Designing an antibody against Topoisomerase I damage affected protein 2

Let us begin with a glutamate. It sits just where a helix of the target gives way to a loop, and both chains of our starting antibody gather around it. The target is Topoisomerase I damage affected protein 2 from Komagataella, and the binder is an Fv with a heavy chain (HC) and a light chain (LC). Every structure and outcome here is a computer model's reading of the interface, and none is a laboratory measurement.

Here is the target: MKIEETKQINIESLPLEKDLLVEKIKSAVEDPELELGPELVKKLISEILGELTSKSSLHKFFVNVVRIQGVEGDNLNICNTSGGHWDQHKDGLLNFKVEVEGGILMVSIVWLRSQ

Here is the starting antibody: VH: QVQLVQSGAEVKKPGSSVKVSCKASGGSRRSYSFGWVRQAPGQGLEWVGSVFPSLGIVNYARKFQGRVTITADKSSNIAYMELTSLRFEDTAVYYCARIRRIKITFPPSSTSYQFNVWGQGTTVTVSS VL: QSALTQPPSASGSPGQSVTISCTGTYNDIEGSNQISWYQQHAGKVPKLMIFEVKIRRSGVPDRFSGSKSGNTASLTVSGLQAEDEADYYCSSYNIGLFRWVFGGGTKLTVL

Predicted starting complex, target first:
Amino acid sequence: MKIEETKQINIESLPLEKDLLVEKIKSAVEDPELELGPELVKKLISEILGELTSKSSLHKFFVNVVRIQGVEGDNLNICNTSGGHWDQHKDGLLNFKVEVEGGILMVSIVWLRSQ
Amino acid sequence: QVQLVQSGAEVKKPGSSVKVSCKASGGSRRSYSFGWVRQAPGQGLEWVGSVFPSLGIVNYARKFQGRVTITADKSSNIAYMELTSLRFEDTAVYYCARIRRIKITFPPSSTSYQFNVWGQGTTVTVSS
Amino acid sequence: QSALTQPPSASGSPGQSVTISCTGTYNDIEGSNQISWYQQHAGKVPKLMIFEVKIRRSGVPDRFSGSKSGNTASLTVSGLQAEDEADYYCSSYNIGLFRWVFGGGTKLTVL
């Protein structure tokens, strides 16, 4: 078991390219109809899960988003620390910090191979 | 939903000035950033300048330096573009557009800036 | 001093693919990821289609794609449809100088 400030664990086991997730996140957040808020977060989670599940039926996925509003990230020090008891060869985690006008989204994605 | 509504069409004589307004509506309490882009009849898009009110930054295209002033009211989300010493060549549709910034700080860090919402345009005609 | 060069026109038949080029300097294209594409139908306002070279804005059909190679950015429209007939503009943004530049525009005709 390993616990430290976490950016990514076992990224090579992610069932799609990380860059595709980054692109999906930016595309979802670039919606001209939605401002930072609960509806944008629900859309973001749905689109991330849709992409992940389209690439693998052999994983369980967990997506968590923390929305911080009213402050841009210039003077805000946010650290995310994660740990897991899982299969170190099959399972992993990826954390993003997304900054937009009006706030920050901390996005965490966990994949667990079912078999 | 963010919408940008601009002031109405203007007819001006050479040598005069014009001031175009752009109001953002859609419920956000954050100050927006704005760009101004013009389009002369039958021509392409041309950047005039931009303002980032939260940062106190304003920039102008070199071509307009000295003749253009862009301002914004943080509390009302209204931006203004004033162009002085008007010429016949300044006849154009003047668009305001919201500048959207998206930064992902992890890894690798990346930032994007783009004009994501455009106003309806304000036609400025310079004629004698 | 930067300028982005686009072909003044492009055309294709329904169902075909068309690629519109946008050529610039190292600072504007090769060394920058701040490249966007805008669609403008006749008499309408511009609409953002693609940003950061290849990322589609939400709601833009996946038949629109963007890419970059060297000093040239490209917009490809596949499965061409009548409503794709419009003017297309590329743009680049210099983050350090807060300066935007647009291409001259390409009129896409659907035959």

Numbering runs sequentially along each chain, with no antibody scheme. Our glutamate is target E30. HC CDR-H3 runs beside a target strand, pairing backbones with K97 and E99, and puts hydrophobic side chains between that strand and the helix bearing V22 and K26. LC CDR-L2 lies against the same helix. We compare each step with the current lead, initially this antibody.

Step 1. We start with HC P107L+S112P, both in CDR-H3. The backbone of P107 hydrogen-bonds to target K18, while S112 only grazes target K26. Relative to the current lead, the pair is predicted to strongly disfavor complex formation, and we drop it. No reliable binding arrangement emerges, so we have no new contacts to read. Moving a proline changes backbone freedom at both positions and may reshape the loop, but we cannot blame either replacement alone.

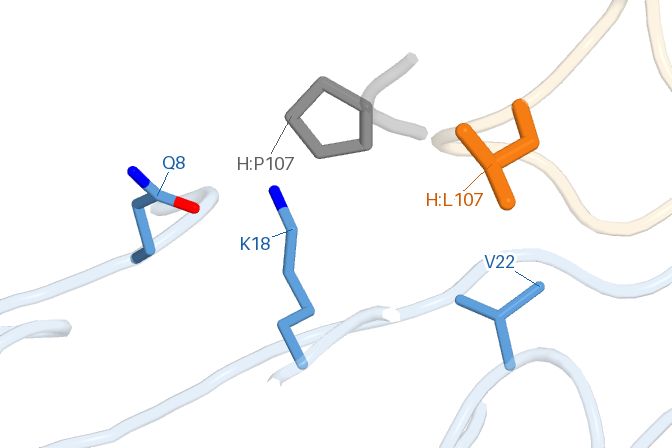
HC P107L is laid onto the earlier pose near target Q8, K18 and V22, with the old side chain gray, the new one orange and target residues blue. Dashes in these pictures mark polar contacts in a single prediction; the text counts only contacts that most of the models share.

Step 2. Next comes HC I102Q+LC K54Y. In CDR-H3, I102 rests against target V29, E30 and V100; in CDR-L2, K54 forms a salt bridge with target E23. With these replacements, predicted binding appears greatly diminished, and the lead stands. Again the model cannot place the antibody with confidence. A polar amide among valines could be costly, and so could losing a charge pair.

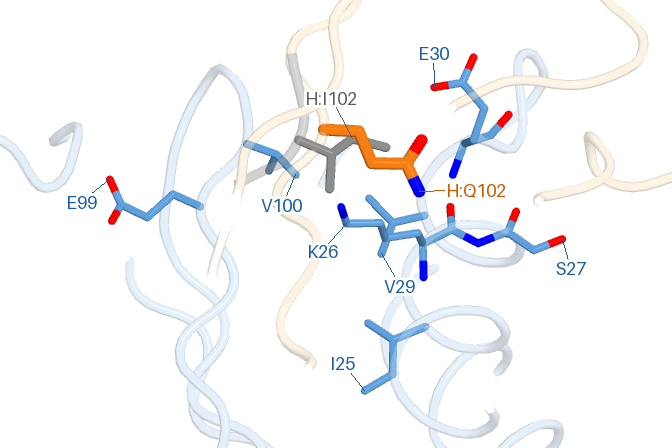
HC I102Q is laid onto the earlier pose near target V29, E30 and V100.

Step 3. Now consider LC I55Q. This CDR-L2 isoleucine lies across target E23, K26 and S27 on the helix. Here modelled binding suffers, so we keep isoleucine. Glutamine packs only against K26. LC S58 gains a backbone hydrogen bond with target S27, but HC I102 and I104 lose touch with target V100 and I25, respectively. Even this polar stretch of helix seems to prefer a hydrophobic partner, presumably to cover the carbon portions of its side chains.

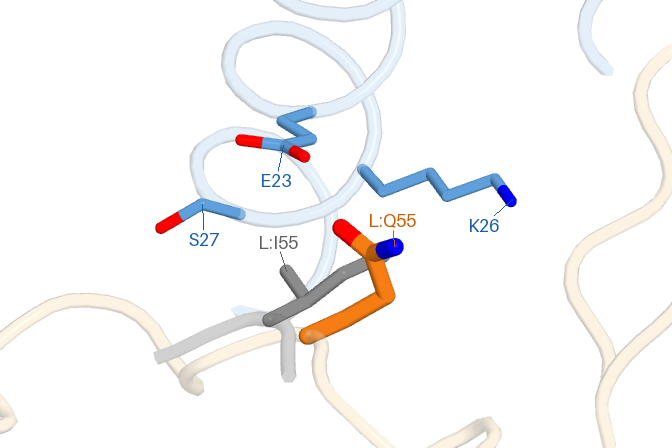
LC I55Q is shown with target E23, K26 and S27.

Step 4. We return to CDR-H3 with HC I104M+N116D. I104 sits among target V22, I25, K26 and V98, and N116 touches and hydrogen-bonds to target E30. The predicted outcome is a gain in binding, and this becomes the current lead. Methionine keeps those neighbors and also reaches target F96. Aspartate loses the hydrogen bond and puts a negative charge beside E30, while HC P107 loses its bond to target K18. Fuller hydrophobic packing may outweigh those costs, though the replacements are not tested separately.

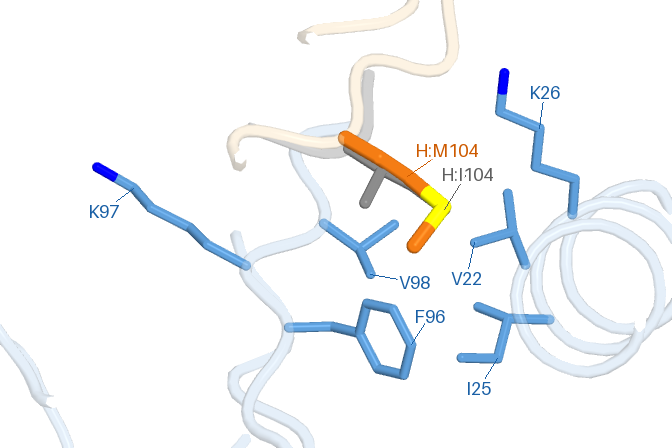
HC I104M is shown with target V22, I25, K26, F96 and V98.

Step 5. Now we take HC P107L by itself. In the current lead, the proline rests against target K7. For this variant we'd expect stronger binding than the lead's, and we carry it forward. Leucine only brushes target K18. Elsewhere, HC R100 trades its salt bridge from target E101 to E35, HC Q114 loses its hydrogen bond to target E30, and LC E52 stops packing against target K26. These contacts do not explain the gain; perhaps the loop settles better without proline. Suspicion for step 1 shifts toward S112P, although the background has changed.

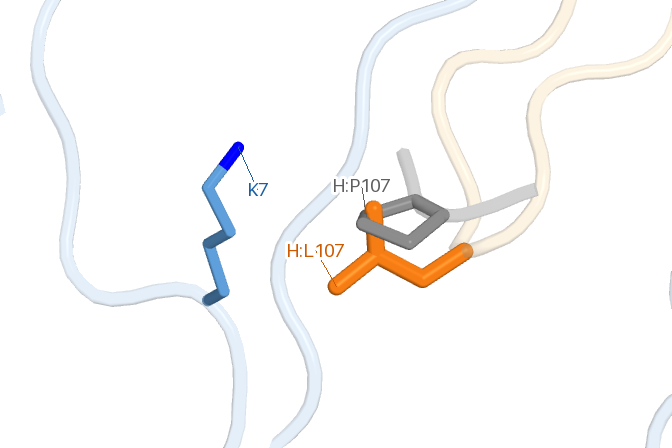
HC P107L is shown with target K7.

Step 6. Take HC Y32H+S110E. Y32, in CDR-H1, has only a glancing contact with target E35, and S110, in CDR-H3, hydrogen-bonds to target K26. Against the current lead, the pair is predicted to weigh heavily against complex formation, so we leave it behind. Histidine makes no lasting contact, and HC I102 slips off target E30. Glutamate bonds to K26 through its backbone, without a salt bridge. The small serine may fit better, though Y32H could also be responsible.

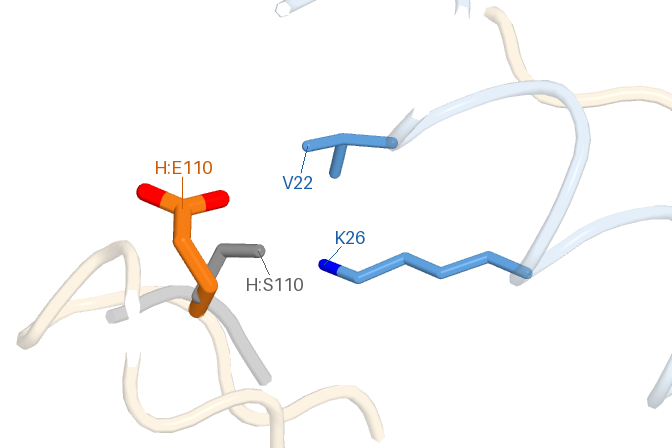
HC S110E is shown with target V22 and K26.

Step 7. Next is HC K103L. This CDR-H3 lysine lies against target E99, and their backbones are hydrogen-bonded. With leucine there, modelled binding appears diminished, and lysine stays. Both contacts survive, but HC R100 swings from target E35 back to E101, HC Q114 regains its bond to target E30, and HC I102 leaves E30. A positive charge probably suits this acidic edge, even without a direct salt bridge.

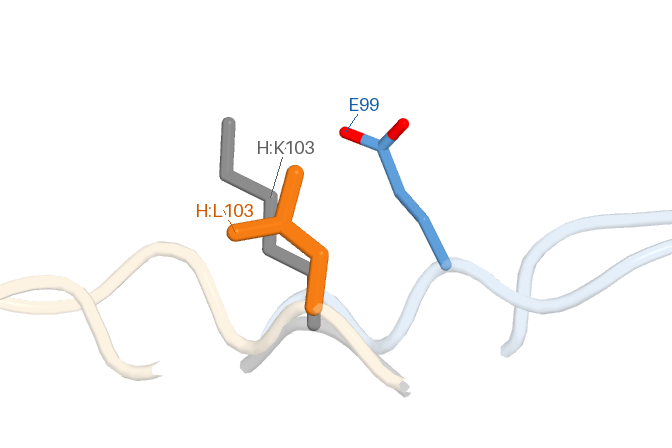
HC K103L is shown with target E99.

Step 8. Further along the loop, we have HC T105A+F106G. T105 pairs backbones with target K97, packs against it and bonds to its backbone through the side-chain hydroxyl. F106 sits among target K18, V22, L94 and F96. Predicted binding suffers badly, and the lead is unchanged. Alanine keeps the pairing and packing but has no hydroxyl, and glycine leaves the hydrophobic patch uncovered. HC R100, HC S110 and LC R57 also lose polar contacts. Both replacements plausibly contribute.

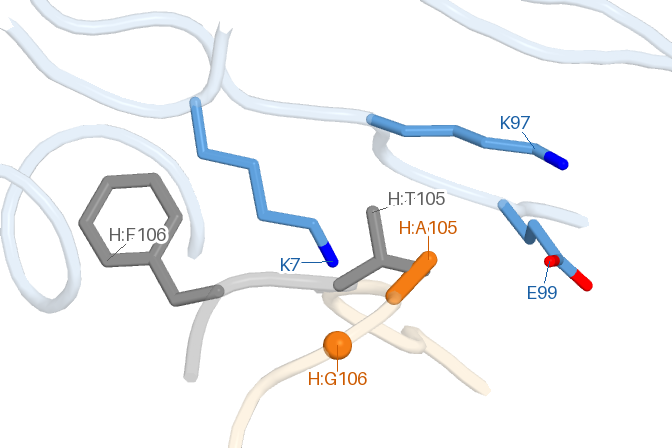
HC T105A+F106G is shown with the old binder laid onto the new pose, near target K7, K97 and E99.

Step 9. HC T105I changes only that threonine, with its hydroxyl and backbone bonds to target K97. The computed outcome is a large loss of binding, so threonine remains. Isoleucine preserves the backbone pairing and packs against both K97 and target E99, but the side-chain hydrogen bond is gone. Since alanine lacks it too, we can infer that the hydroxyl matters more than added packing.

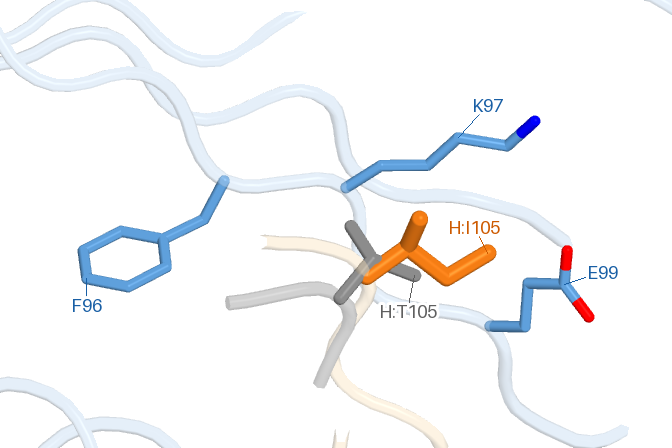
HC T105I is shown with target F96, K97 and E99.

Step 10. We turn to HC G27T+R98I. G27, in CDR-H1, just reaches target E35, and R98, at the base of CDR-H3, forms a salt bridge with it. We'd expect this variant to bind far more weakly than the current lead, and we set it aside. The model finds no dependable pose. Isoleucine cannot pair with the charge of E35, and threonine may restrict a backbone that needs glycine; either could contribute.

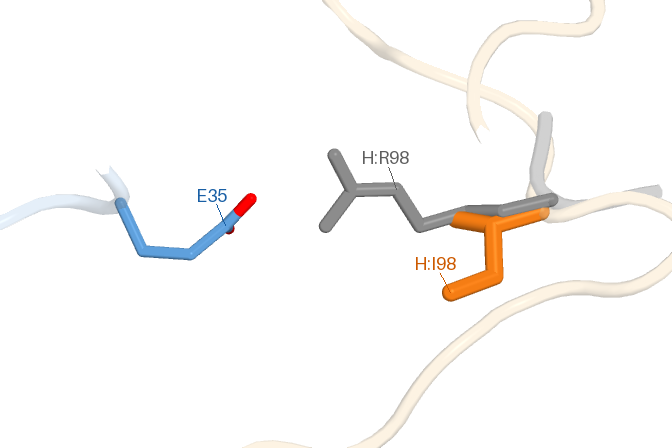
HC R98I is laid onto the earlier pose beside target E35.

Step 11. Now look at HC R30N+I102M. R30, in CDR-H1, touches target G102 and E72, forming a salt bridge with the latter; I102 rests on target V29, E30 and V100. The prediction is that this pair strongly disfavors the complex relative to the lead, which we retain. Asparagine keeps only G102. Methionine adds target K26 and V98, while HC R100 loses its bridge to target E35. Wider contact does not rescue this variant, perhaps because of the lost charge or because the site prefers a branched side chain.

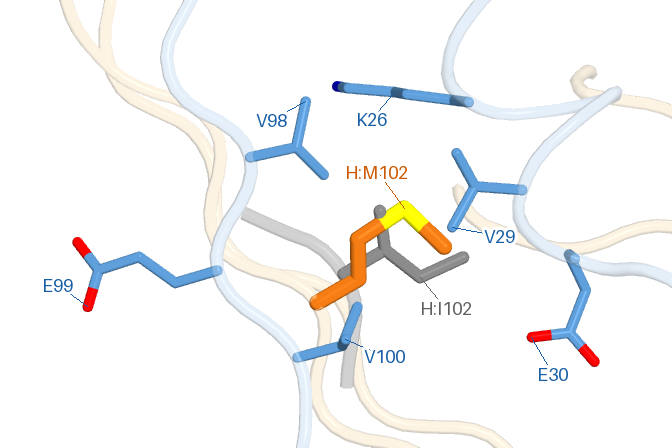
HC I102M is shown with target K26, V29, E30, V98 and V100.

Step 12. Next we have HC S28R+K103N. S28, in CDR-H1, skims target E101 and G102, and K103 lies along target E99. In their presence, predicted binding appears sharply reduced, and neither replacement is kept. Arginine finds no stable partner. Asparagine keeps the backbone pairing and adds a hydrogen bond to E99, which also gains a salt bridge from HC R101. As in step 7, however, HC R100 leaves target E35 and HC I102 leaves target E30. That fits a preference for lysine, though S28R may share the cost.

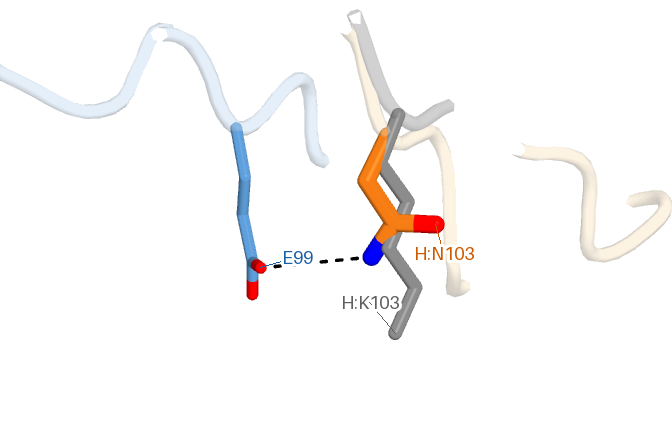
HC K103N is shown with target E99.

Step 13. Consider HC M104V+F106L. M104 contacts target V22, I25, K26, F96 and V98, and F106 contacts target K18, V22, L94 and F96. Modelled binding improves, and we have a new current lead. Valine gives up only I25, leucine keeps all of phenylalanine's partners, and LC E52 packs against K26 again. Smaller hydrophobic side chains may fit together more comfortably between helix and strand, but the credit belongs to the pair.

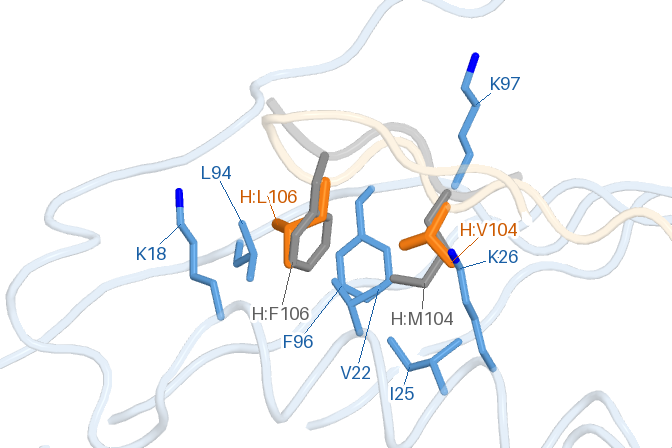
HC M104V+F106L is shown with target K18, V22, I25, K26, L94 and F96.

Step 14. Now comes HC S28T+I57K, in CDR-H1 and CDR-H2. Neither old residue consistently touches the target in the current lead. The predicted result is a gain in binding, and both replacements go forward. The new residues make no consistent contact either, so the interface gives us no explanation. An indirect effect on loop shape or overall charge is possible.

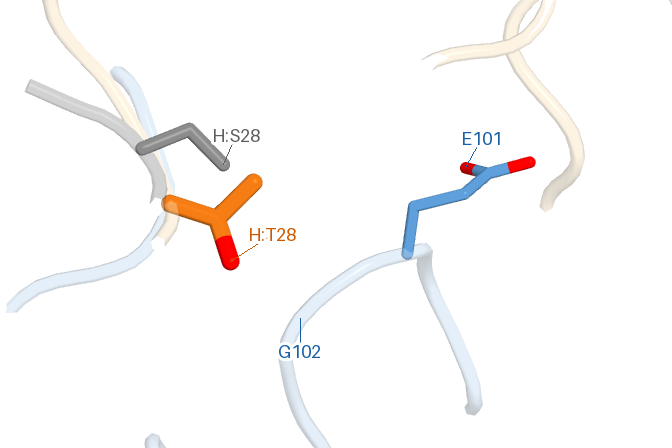
HC S28T is shown with target E101 and G102.

Step 15. Here we have HC R30K+R100P. R30 now rests on target G102, and R100, in CDR-H3, forms a salt bridge with target E30. We'd expect much weaker binding than the current lead's, so both arginines stay. Lysine merely grazes target E72, and proline hardly meets E30 and E101. Some contacts appear elsewhere, but HC R98 loses its bridge to target E35, HC I102 leaves target V100, and the HC T105 hydroxyl releases target K97. Proline probably distorts the loop as well as removing a charge, though R30K is not tested alone.

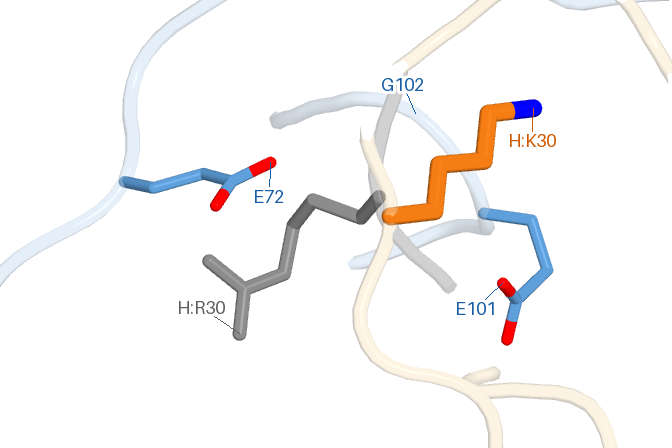
HC R30K is shown with target E72, E101 and G102.

Our best design is therefore the lead from step 14. It carries HC S28T+I57K+I104V+F106L+P107L+N116D with the LC unchanged, and it is predicted to bind far better than the start, with a confidently modelled interface.

Here is its sequence: VH: QVQLVQSGAEVKKPGSSVKVSCKASGGTRRSYSFGWVRQAPGQGLEWVGSVFPSLGKVNYARKFQGRVTITADKSSNIAYMELTSLRFEDTAVYYCARIRRIKVTLLPSSTSYQFDVWGQGTTVTVSS VL: QSALTQPPSASGSPGQSVTISCTGTYNDIEGSNQISWYQQHAGKVPKLMIFEVKIRRSGVPDRFSGSKSGNTASLTVSGLQAEDEADYYCSSYNIGLFRWVFGGGTKLTVL

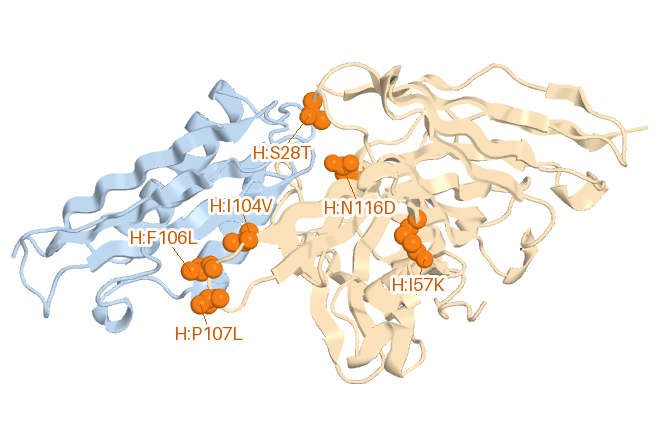
The final complex has the target in pale blue, the binder in pale orange and the side chains that differ from the start as orange spheres.

So what does this target want? The predictions favor a CDR-H3 that pairs its backbone with target K97 and E99, with lysine at HC 103 and the threonine hydroxyl at HC 105. They favor hydrophobic side chains toward target V22, V29, L94, F96, V98 and V100: isoleucine at HC 102, and the compact combination of valine at HC 104 and leucine at HC 106. Leucine does better than proline at HC 107, and isoleucine better than glutamine at LC 55.

Around that core, the favored designs keep HC R98, HC R100 and LC K54 facing target E35, E30 and E23, and HC S110 facing target K26, although that evidence comes from paired replacements. The predictions argue against hydrophobic replacements at HC 103 and 105, and, less directly, against glycine at HC 106 or new prolines at HC 100 and 112. Extra contacts alone do not make up for losing the chemistry a position needs.